Target, a bacterial NIPSNAP domain-containing protein: MMSNSSRIYEIRIYESPSMVAAKKKVHMFNEGGEIDIFKKTGLKPVFFGEAIAGLDMPNLLYMLAFNNISERDANWQIFIKSPEWAKLSKESFYADTVSSITDIILRPAAFSQI

Starting nanobody (VHH), numbered sequentially along the chain: QVQLQESGGGLVQPGGSLTLSCAASGYTDRIRLMGWFRQAPGKENEGVAAIRIKSGLATYADSVKGRFTISRDNAKDTVYLRMNSLKPEDTAIYYCASVAFEPGGRHLSLYWGQGTQVTVSS

Predicted structure:
Amino acid sequence: MMSNSSRIYEIRIYESPSMVAAKKKVHMFNEGGEIDIFKKTGLKPVFFGEAIAGLDMPNLLYMLAFNNISERDANWQIFIKSPEWAKLSKESFYADTVSSITDIILRPAAFSQI
Amino acid sequence: QVQLQESGGGLVQPGGSLTLSCAASGYTDRIRLMGWFRQAPGKENEGVAAIRIKSGLATYADSVKGRFTISRDNAKDTVYLRMNSLKPEDTAIYYCASVAFEPGGRHLSLYWGQGTQVTVSS
Repeated sequence: MMSNSSRIYEIRIYESPSMVAAKKKVHMFNEGGEIDIFKKTGLKPVFFGEAIAGLDMPNLLYMLAFNNISERDANWQIFIKSPEWAKLSKESFYADTVSSITDIILRPAAFSQI
Repeated sequence: QVQLQESGGGLVQPGGSLTLSCAASGYTDRIRLMGWFRQAPGKENEGVAAIRIKSGLATYADSVKGRFTISRDNAKDTVYLRMNSLKPEDTAIYYCASVAFEPGGRHLSLYWGQGTQVTVSS
């Protein structure tokens, strides 16, 4: 069985206004514990990476996997309402670290399972 | 719709190098992002590297940063993954993936190749 046809992925791309802000946002995910909060609230990260050099503003890209869209919606609500996120999101050290967010929900492609 | 074909896998000793290729066909002007996932036996898929088609900006998982390079051939719809300093834990089936608009639609979908085996073993 190759894959679940209901499975969806979500890509989020964060751009930051400076290299300092980008490093702070990466720190928020790692040392700040945001990845741990993701895992505790059912947001399953399958890829995290930062790009520091390039033609675009510094950014962070990650990808989440969900069994279906209902799980995605439910688990984001659990994350947003979690007390751990409420505390982390108010830390002044991480203020203004993101200038834009691109959010892409990827539907399963119509194809036979190989 | 978008079709992806990987090549370049094989058996290599630790410390060795391989370059994987992924050729895209069908509606390739609608592709926004290409990348590589890998799946080791008994483990879940994990993302390895991705490249944004418009800007050429590359992103890497921490486990491969500094060892792997993703690149794109502008004249071909082909993405490469150059893998250096290979370790036994890099052993996996490597799948090419693309994020592209569906034909005639406004939705983005994730398209997968068939995968190519990379084995790092002494």

None of these binders was made or assayed, so all structures and binding effects are predictions.

## Variant 1

H107Y/S109M was predicted to bind much more weakly than the starting design. In the parent's CDR3, H107 lay against target R107, while S109 only grazed target L106 and R107. Both replacements are larger, but the variant could not be placed reliably on the target, so there were no new contacts to explain the loss.

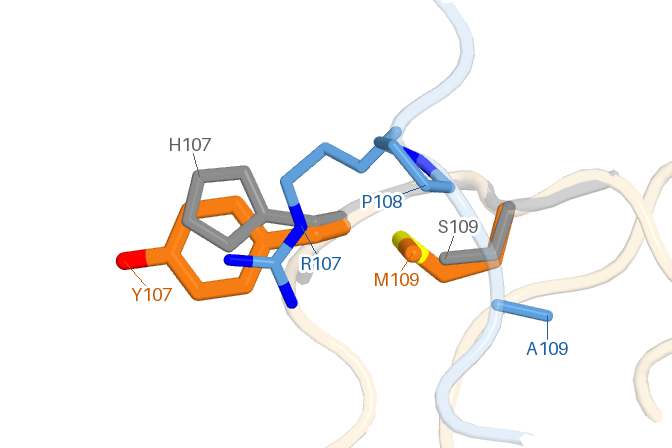
H107Y/S109M overlaid on the parent's pose near target R107, P108 and A109, with old side chains gray, new ones orange and target residues blue. Each close-up shows one of several predicted models, with close polar atoms joined by dashes; the description keeps to bonds found in a majority of the models.

## Variant 2

With S55K/T59Q/S109W/L110F, the modelled interface deteriorated. Binder T59, in CDR2, had rested on target F47, G49 and E50, and binder L110 on target Y9 and L106; the serines made only glancing contact. A longer polar glutamine or a rigid phenylalanine may have fitted those strand surfaces poorly, though no dependable pose emerged to check this.

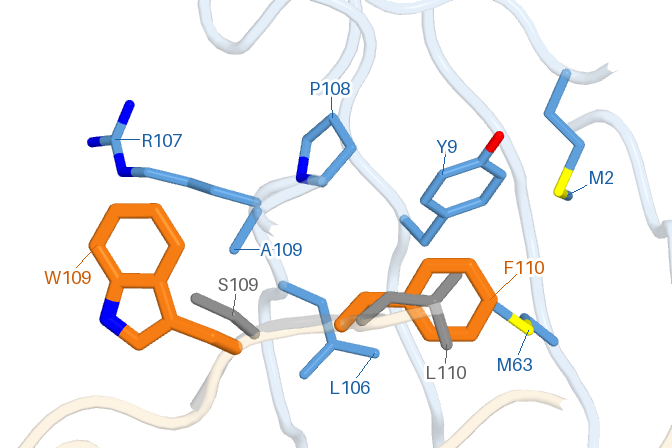
S109W and L110F beside target Y9, M63 and L106 to A109.

## Variant 3

R52Y/S55N/L57A/S109P was computed to be strongly unfavorable. In the parent's CDR2, R52 touched target I13 and L57 covered target A51. Alanine offers less nonpolar surface, and proline at binder position 109 restricts the CDR3 backbone. Either could have mattered, but the binding mode was too uncertain to tell.

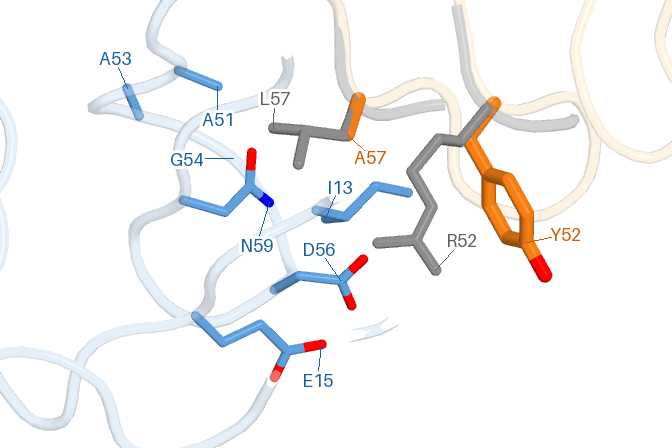
R52Y and L57A overlaid on the parent's pose near target I13, A51 and N59.

## Variant 4

The calculation heavily disfavored E102W/Y111W. Binder E102 had formed a salt bridge with target R107, and binder Y111 had leaned on target A109. The edits removed a negative charge and put two bulky indoles into CDR3. Without a trustworthy model of the complex, the effects of charge and size could not be separated.

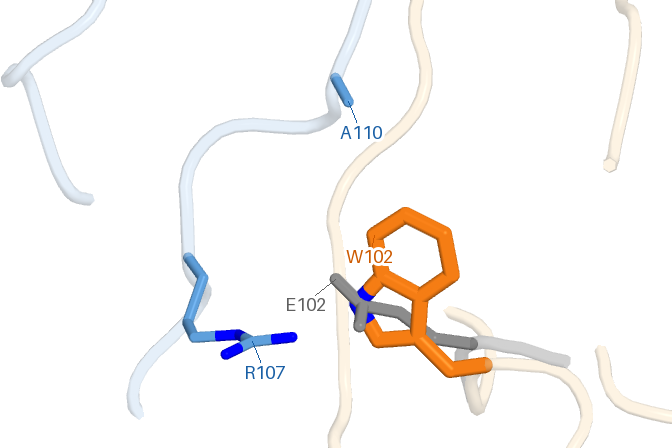
E102W overlaid on the parent's pose beside target R107 and A110.

## Variant 5

R30N/K54R/H107I/S109G was predicted to be very damaging. Binder R30 (CDR1) and K54 (CDR2) had no consistent contact with the target, which casts suspicion on the CDR3 edits. Isoleucine removed a polar ring next to target R107, and glycine may have loosened the loop. The variant's position on the target was unresolved.

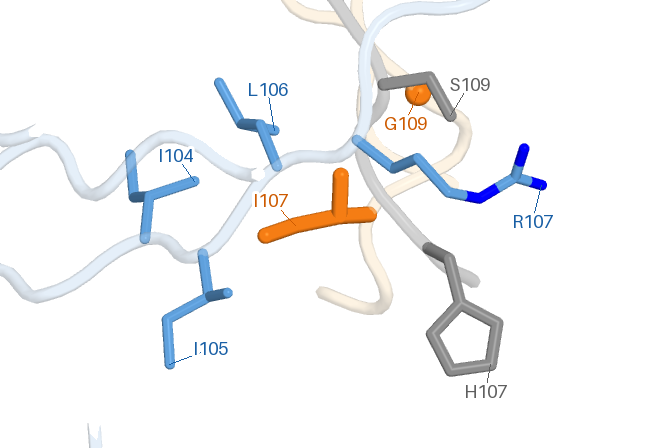
H107I and S109G alongside target I104 to R107.

## Variant 6

The modelled interface deteriorated sharply with S55T/T59R/H107K/L110N, and no reliable pose was found. Judging from the parent, the edits put a long charged side chain near target F47, a positive charge beside target R107, and a polar amide where leucine had met target Y9 and L106. Each is a plausible chemical mismatch.

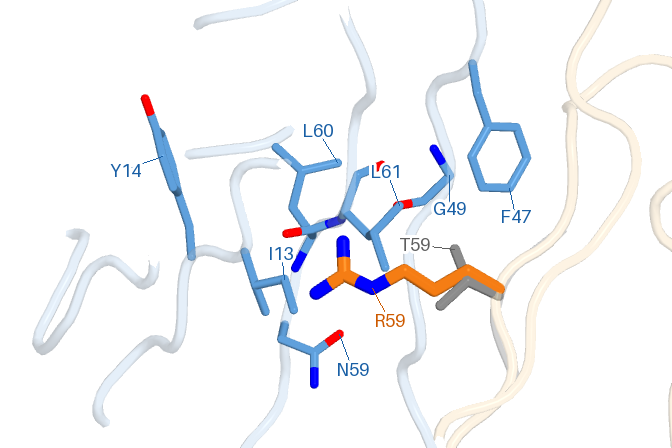
T59R overlaid on the parent's pose among target F47, G49, N59 and L61.

## Variant 7

T59I/F101L was predicted to bind more tightly, and it became the parent. Binder I59 kept threonine's contacts with target F47, G49 and E50 and also reached target A51 and L61. Isoleucine retains the beta branch while adding nonpolar surface, which probably suited this patch. Binder position 101, in CDR3, had no persistent contact before or after, although an indirect contribution remains possible.

Nearby, binder F37 gained contact with target V46 and binder A50 with target F47, and binder Y60 formed a backbone hydrogen bond with target E50. The salt bridge from binder E102 was lost, so it was apparently dispensable here.

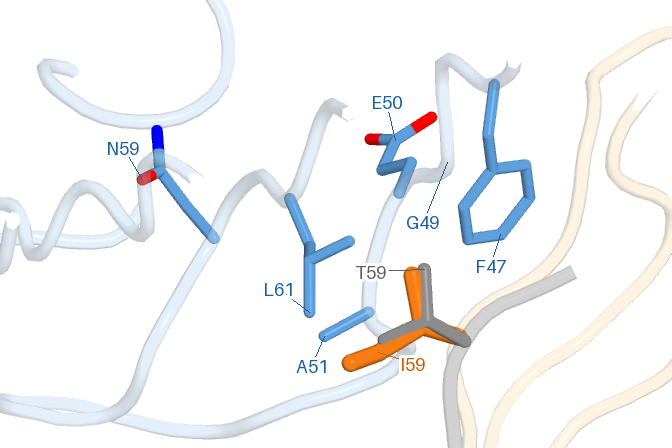
T59I against target F47, G49, E50, A51 and L61.

## Variant 8

I59L/V99F was computed to be highly unfavorable relative to the new parent. Leucine shifted the branch point of the side chain covering target F47 and L61, while phenylalanine enlarged a CDR3 valine that sat against target L106. Both edits kept hydrophobic character, suggesting a problem of shape, but no credible pose was available to locate it.

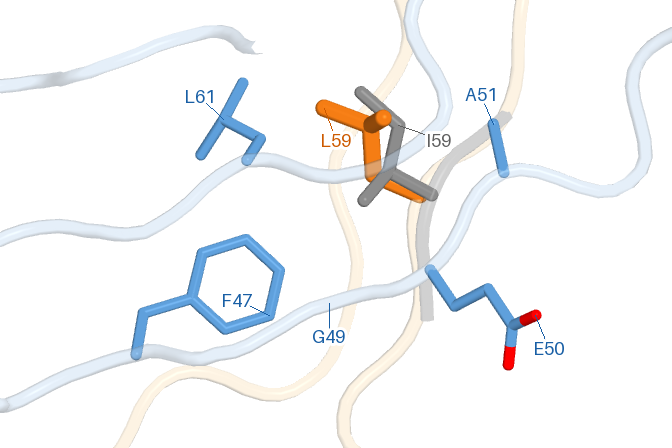
I59L overlaid on the parent's pose near target F47, G49 and L61.

## Variant 9

I59T/H107E was predicted to bind more weakly. Binder T59 held on to target G49 and E50 but lost target F47, A51 and L61. The contact of binder F37 with target V46 and the backbone bond from binder Y60 disappeared too. Binder E107, despite its complementary charge, only brushed target R107 and formed no salt bridge to offset these losses.

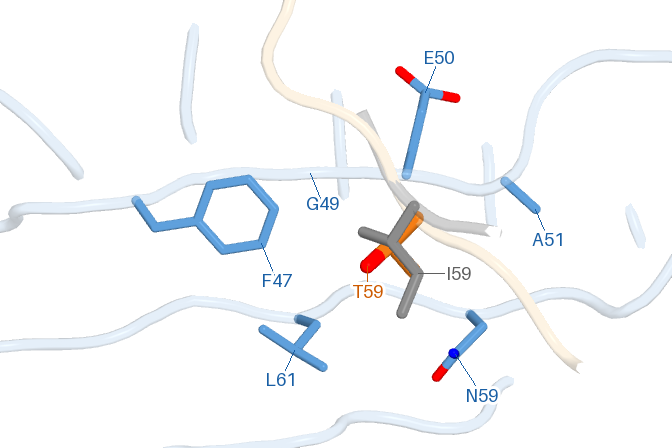
I59T beside target F47, G49, E50, A51 and L61.

## Variant 10

The modelled interface improved with A50M/S109L, and both edits were carried forward. In CDR2, A50 had touched target F47, whereas the longer M50 also reached target L61. In CDR3, L109 kept serine's contact with target A109 and added target R107, whose aliphatic stem can accommodate a nonpolar neighbor. The added burial seems to have outweighed the loss of binder F37's contact with target V46 and binder H107's with target R107. Neither edit was tried alone.

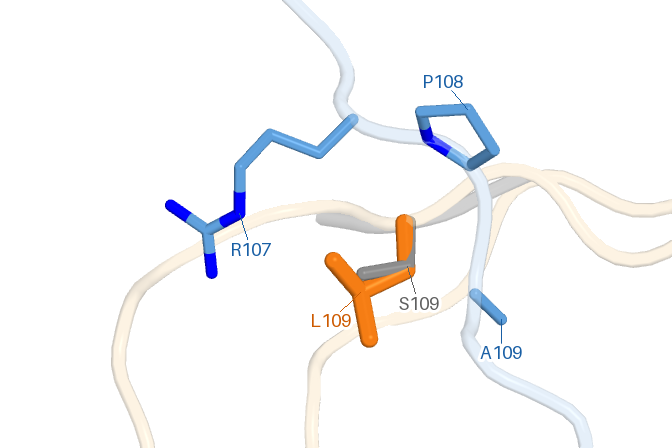
S109L next to target R107, P108 and A109.

## Variant 11

R52G/L108N/L109G/Y111F was disfavored by the calculation. Binder N108 still met target I104, and binder F111 still met target A109. However, binder G109 gave up leucine's packing and merely skimmed target L106 and R107, while binder G52 lost arginine's faint contacts. Binder L33 also parted from target L61, and binder Y60 lost its backbone bond. Reduced side-chain coverage is a likely cause.

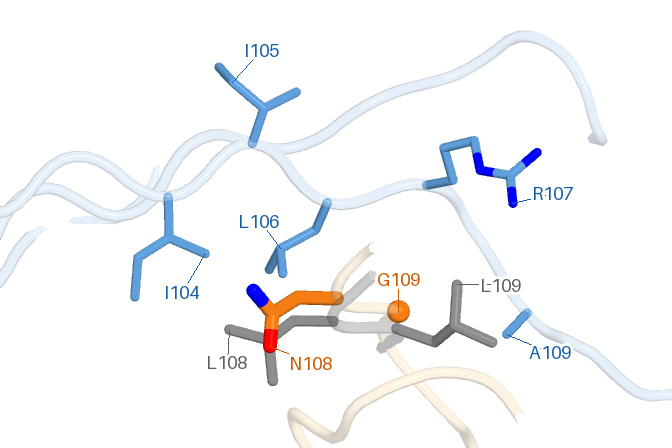
L108N and L109G along target I104 to R107 and A109.

## Variant 12

V99Y/Y111V was predicted to bind far more weakly, with no convincing pose. The edits shrank the binder side chain on target A109 and enlarged the one on target L106. As in variant 8, an aromatic ring at binder position 99 accompanied a large loss. That suggests limited room there, although both variants carried another edit.

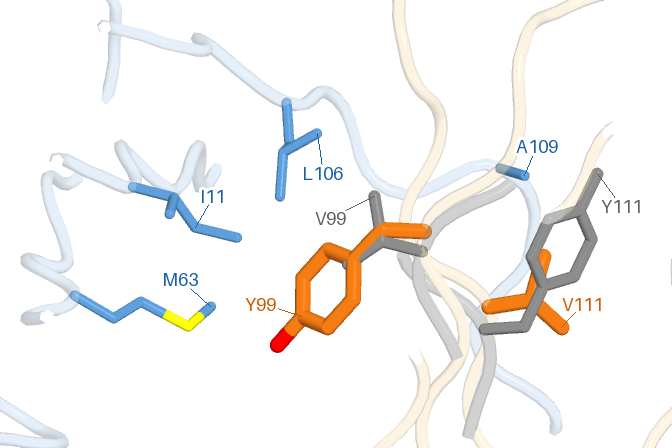
V99Y/Y111V near target I11, M63, L106 and A109.

## Variant 13

L33N/A58T/L109P/Y111K was predicted to be severely damaging. In the parent, L33 of CDR1 touched target L61, L109 and Y111 flanked target A109, and A58 of CDR2 was only marginally involved. The edits made two packing residues polar and put proline into CDR3. The complex could not be modelled well enough to assign the loss.

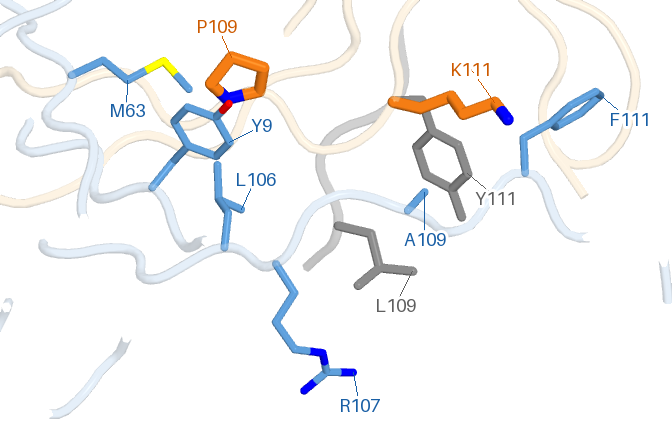
L109P and Y111K overlaid on the parent's pose near target L106, R107 and A109.

## Variant 14

R52S/Y111G was computed to be unfavorable. Binder G111 retained only a trace of tyrosine's contact with target A109, and binder S52 lost arginine's light touch on target I13 and P58. Binder L33 also left target L61. Binder F37 gained target V46 and F47, and binder L108 gained a backbone hydrogen bond with target R107, but these evidently did not compensate.

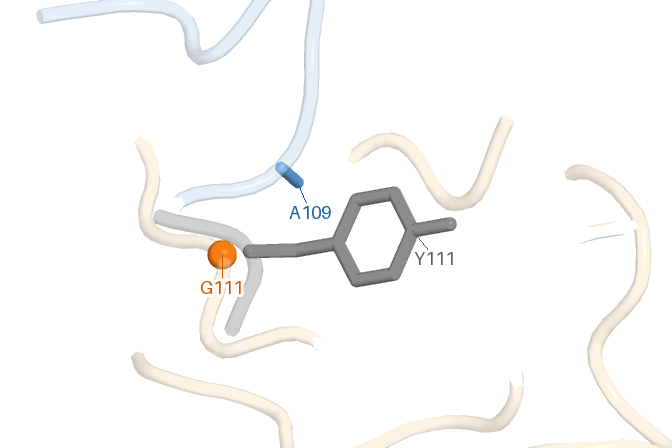
Y111G beside target A109.

## Variant 15

With M50H/L110E, the modelled interface deteriorated greatly. Binder M50 had covered target F47 and L61. Binder L110 had nestled among target Y9, M63 and L106 while its backbone hydrogen-bonded to target R107 and A109. Burying polar or charged groups at such nonpolar sites is usually costly, which may be why no clear pose emerged.

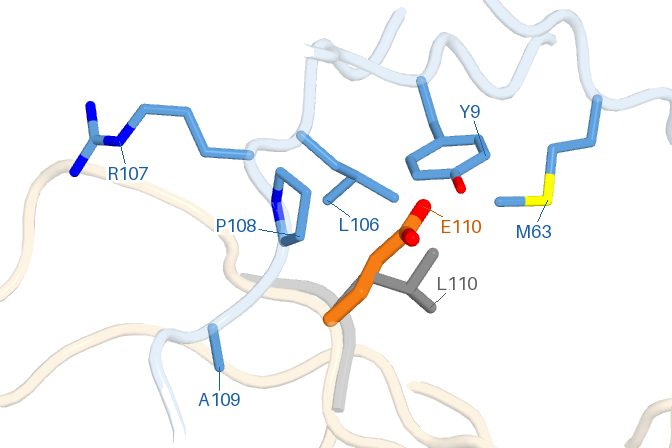
L110E overlaid on the parent's pose among target Y9, M63 and L106.

## Variant 16

R52V/I59P/L110I/Y111H was predicted to be tolerated, with essentially no change, and the parent was kept. Binder P59 still covered target F47, G49 and L61, though not E50. Binder I110 lost target M63 but preserved its other packing and backbone bonds, and binder H111 stayed on target A109. Binder V52 made no lasting contact.

Elsewhere, binder H107 and L108 engaged target R107, binder N45 reached target M2, and binder L33 lost target L61. Gains and losses may have roughly cancelled.

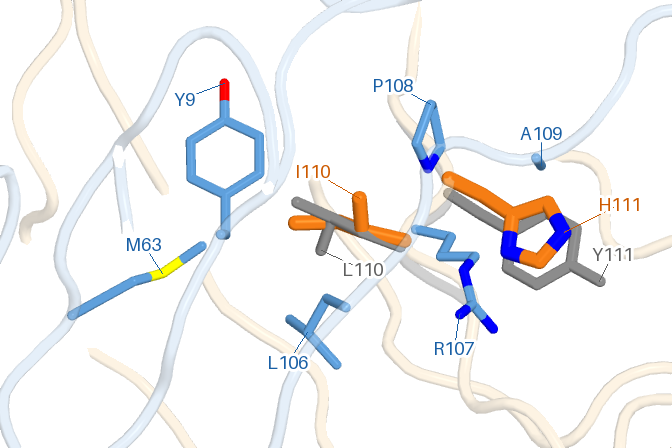
L110I and Y111H near target Y9, M63, L106 and A109.

## Variant 17

L33I/L57F/I59T/H107D was predicted to be advantageous and became the parent. Where histidine had scarcely reached target R107, binder D107 lay against it and formed a salt bridge. Since glutamate had made no such bridge in variant 9, geometry probably mattered along with charge. Binder F57 kept target A51 and P58 and added target N59, while binder I33 met target I11 instead of L61.

The restored binder T59 now spanned target F47, G49, E50, A51, L60 and L61, much more than in variant 9, so its fit appears to depend on its neighbors. Binder R52 also settled against target I13, and binder L108 gained a backbone bond with target R107. No single edit can be credited.

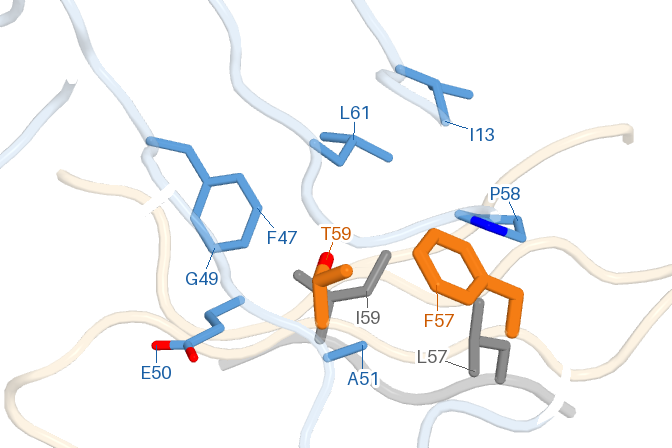
L57F and I59T against target F47, G49, E50, A51, P58 and L61.

## Variant 18

The calculation strongly disfavored A58S/D107L. Binder S58 grazed target E50, A51 and I52 just as alanine had. Binder L107, however, lost both the packing and the salt bridge with target R107 and found no other steady partner. Removing the aspartate is therefore the likelier cause.

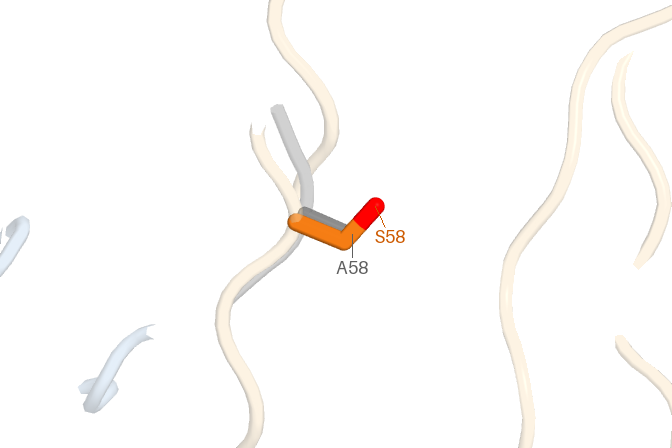
A58S, with no target residue close enough to be drawn.

## The resulting design

Variant 17 was the best overall: QVQLQESGGGLVQPGGSLTLSCAASGYTDRIRIMGWFRQAPGKENEGVAMIRIKSGFATYADSVKGRFTISRDNAKDTVYLRMNSLKPEDTAIYYCASVALEPGGRDLLLYWGQGTQVTVSS

It differed from the start by L33I/A50M/L57F/F101L/H107D/S109L, with position 59 back at threonine. It was predicted to bind much more tightly than the starting nanobody, with moderate confidence in the modelled interface.

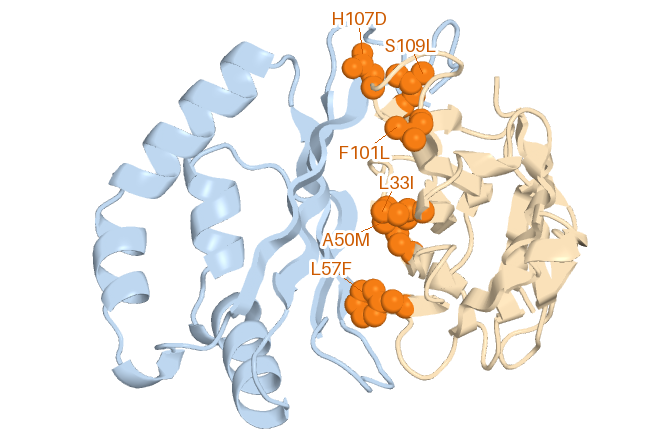
The final complex, with the target pale blue, the binder pale orange and side chains that differ from the start as orange spheres.

## What the predictions favor

Around target F47, A51, P58 and L61, the predictions favored nonpolar coverage from CDR2: methionine at binder position 50, phenylalanine at 57 and a compact residue at 59. Threonine or isoleucine served there depending on context, and proline appeared in a tolerated variant. The binder's framework supported this patch with backbone bonds from G47 and Y60 to target V46 and E50, and salt bridges from E44 and K65 to target K44 and E50.

In CDR3, the calculations favored aspartate at binder position 107 facing target R107, and leucine at 109. They also favored keeping valine at 99 against target L106, an aliphatic residue at 110 against target Y9 and L106, and a ring such as tyrosine at 111 over target A109. Backbone bonds from binder positions 108 and 110 held the loop alongside the target chain.

The predictions argued against aromatics at binder position 99, long polar side chains at 59, nonpolar or positive residues at 107, glycine or proline at 109, and polar residues at 110. Because every variant combined edits, these preferences remain inferences.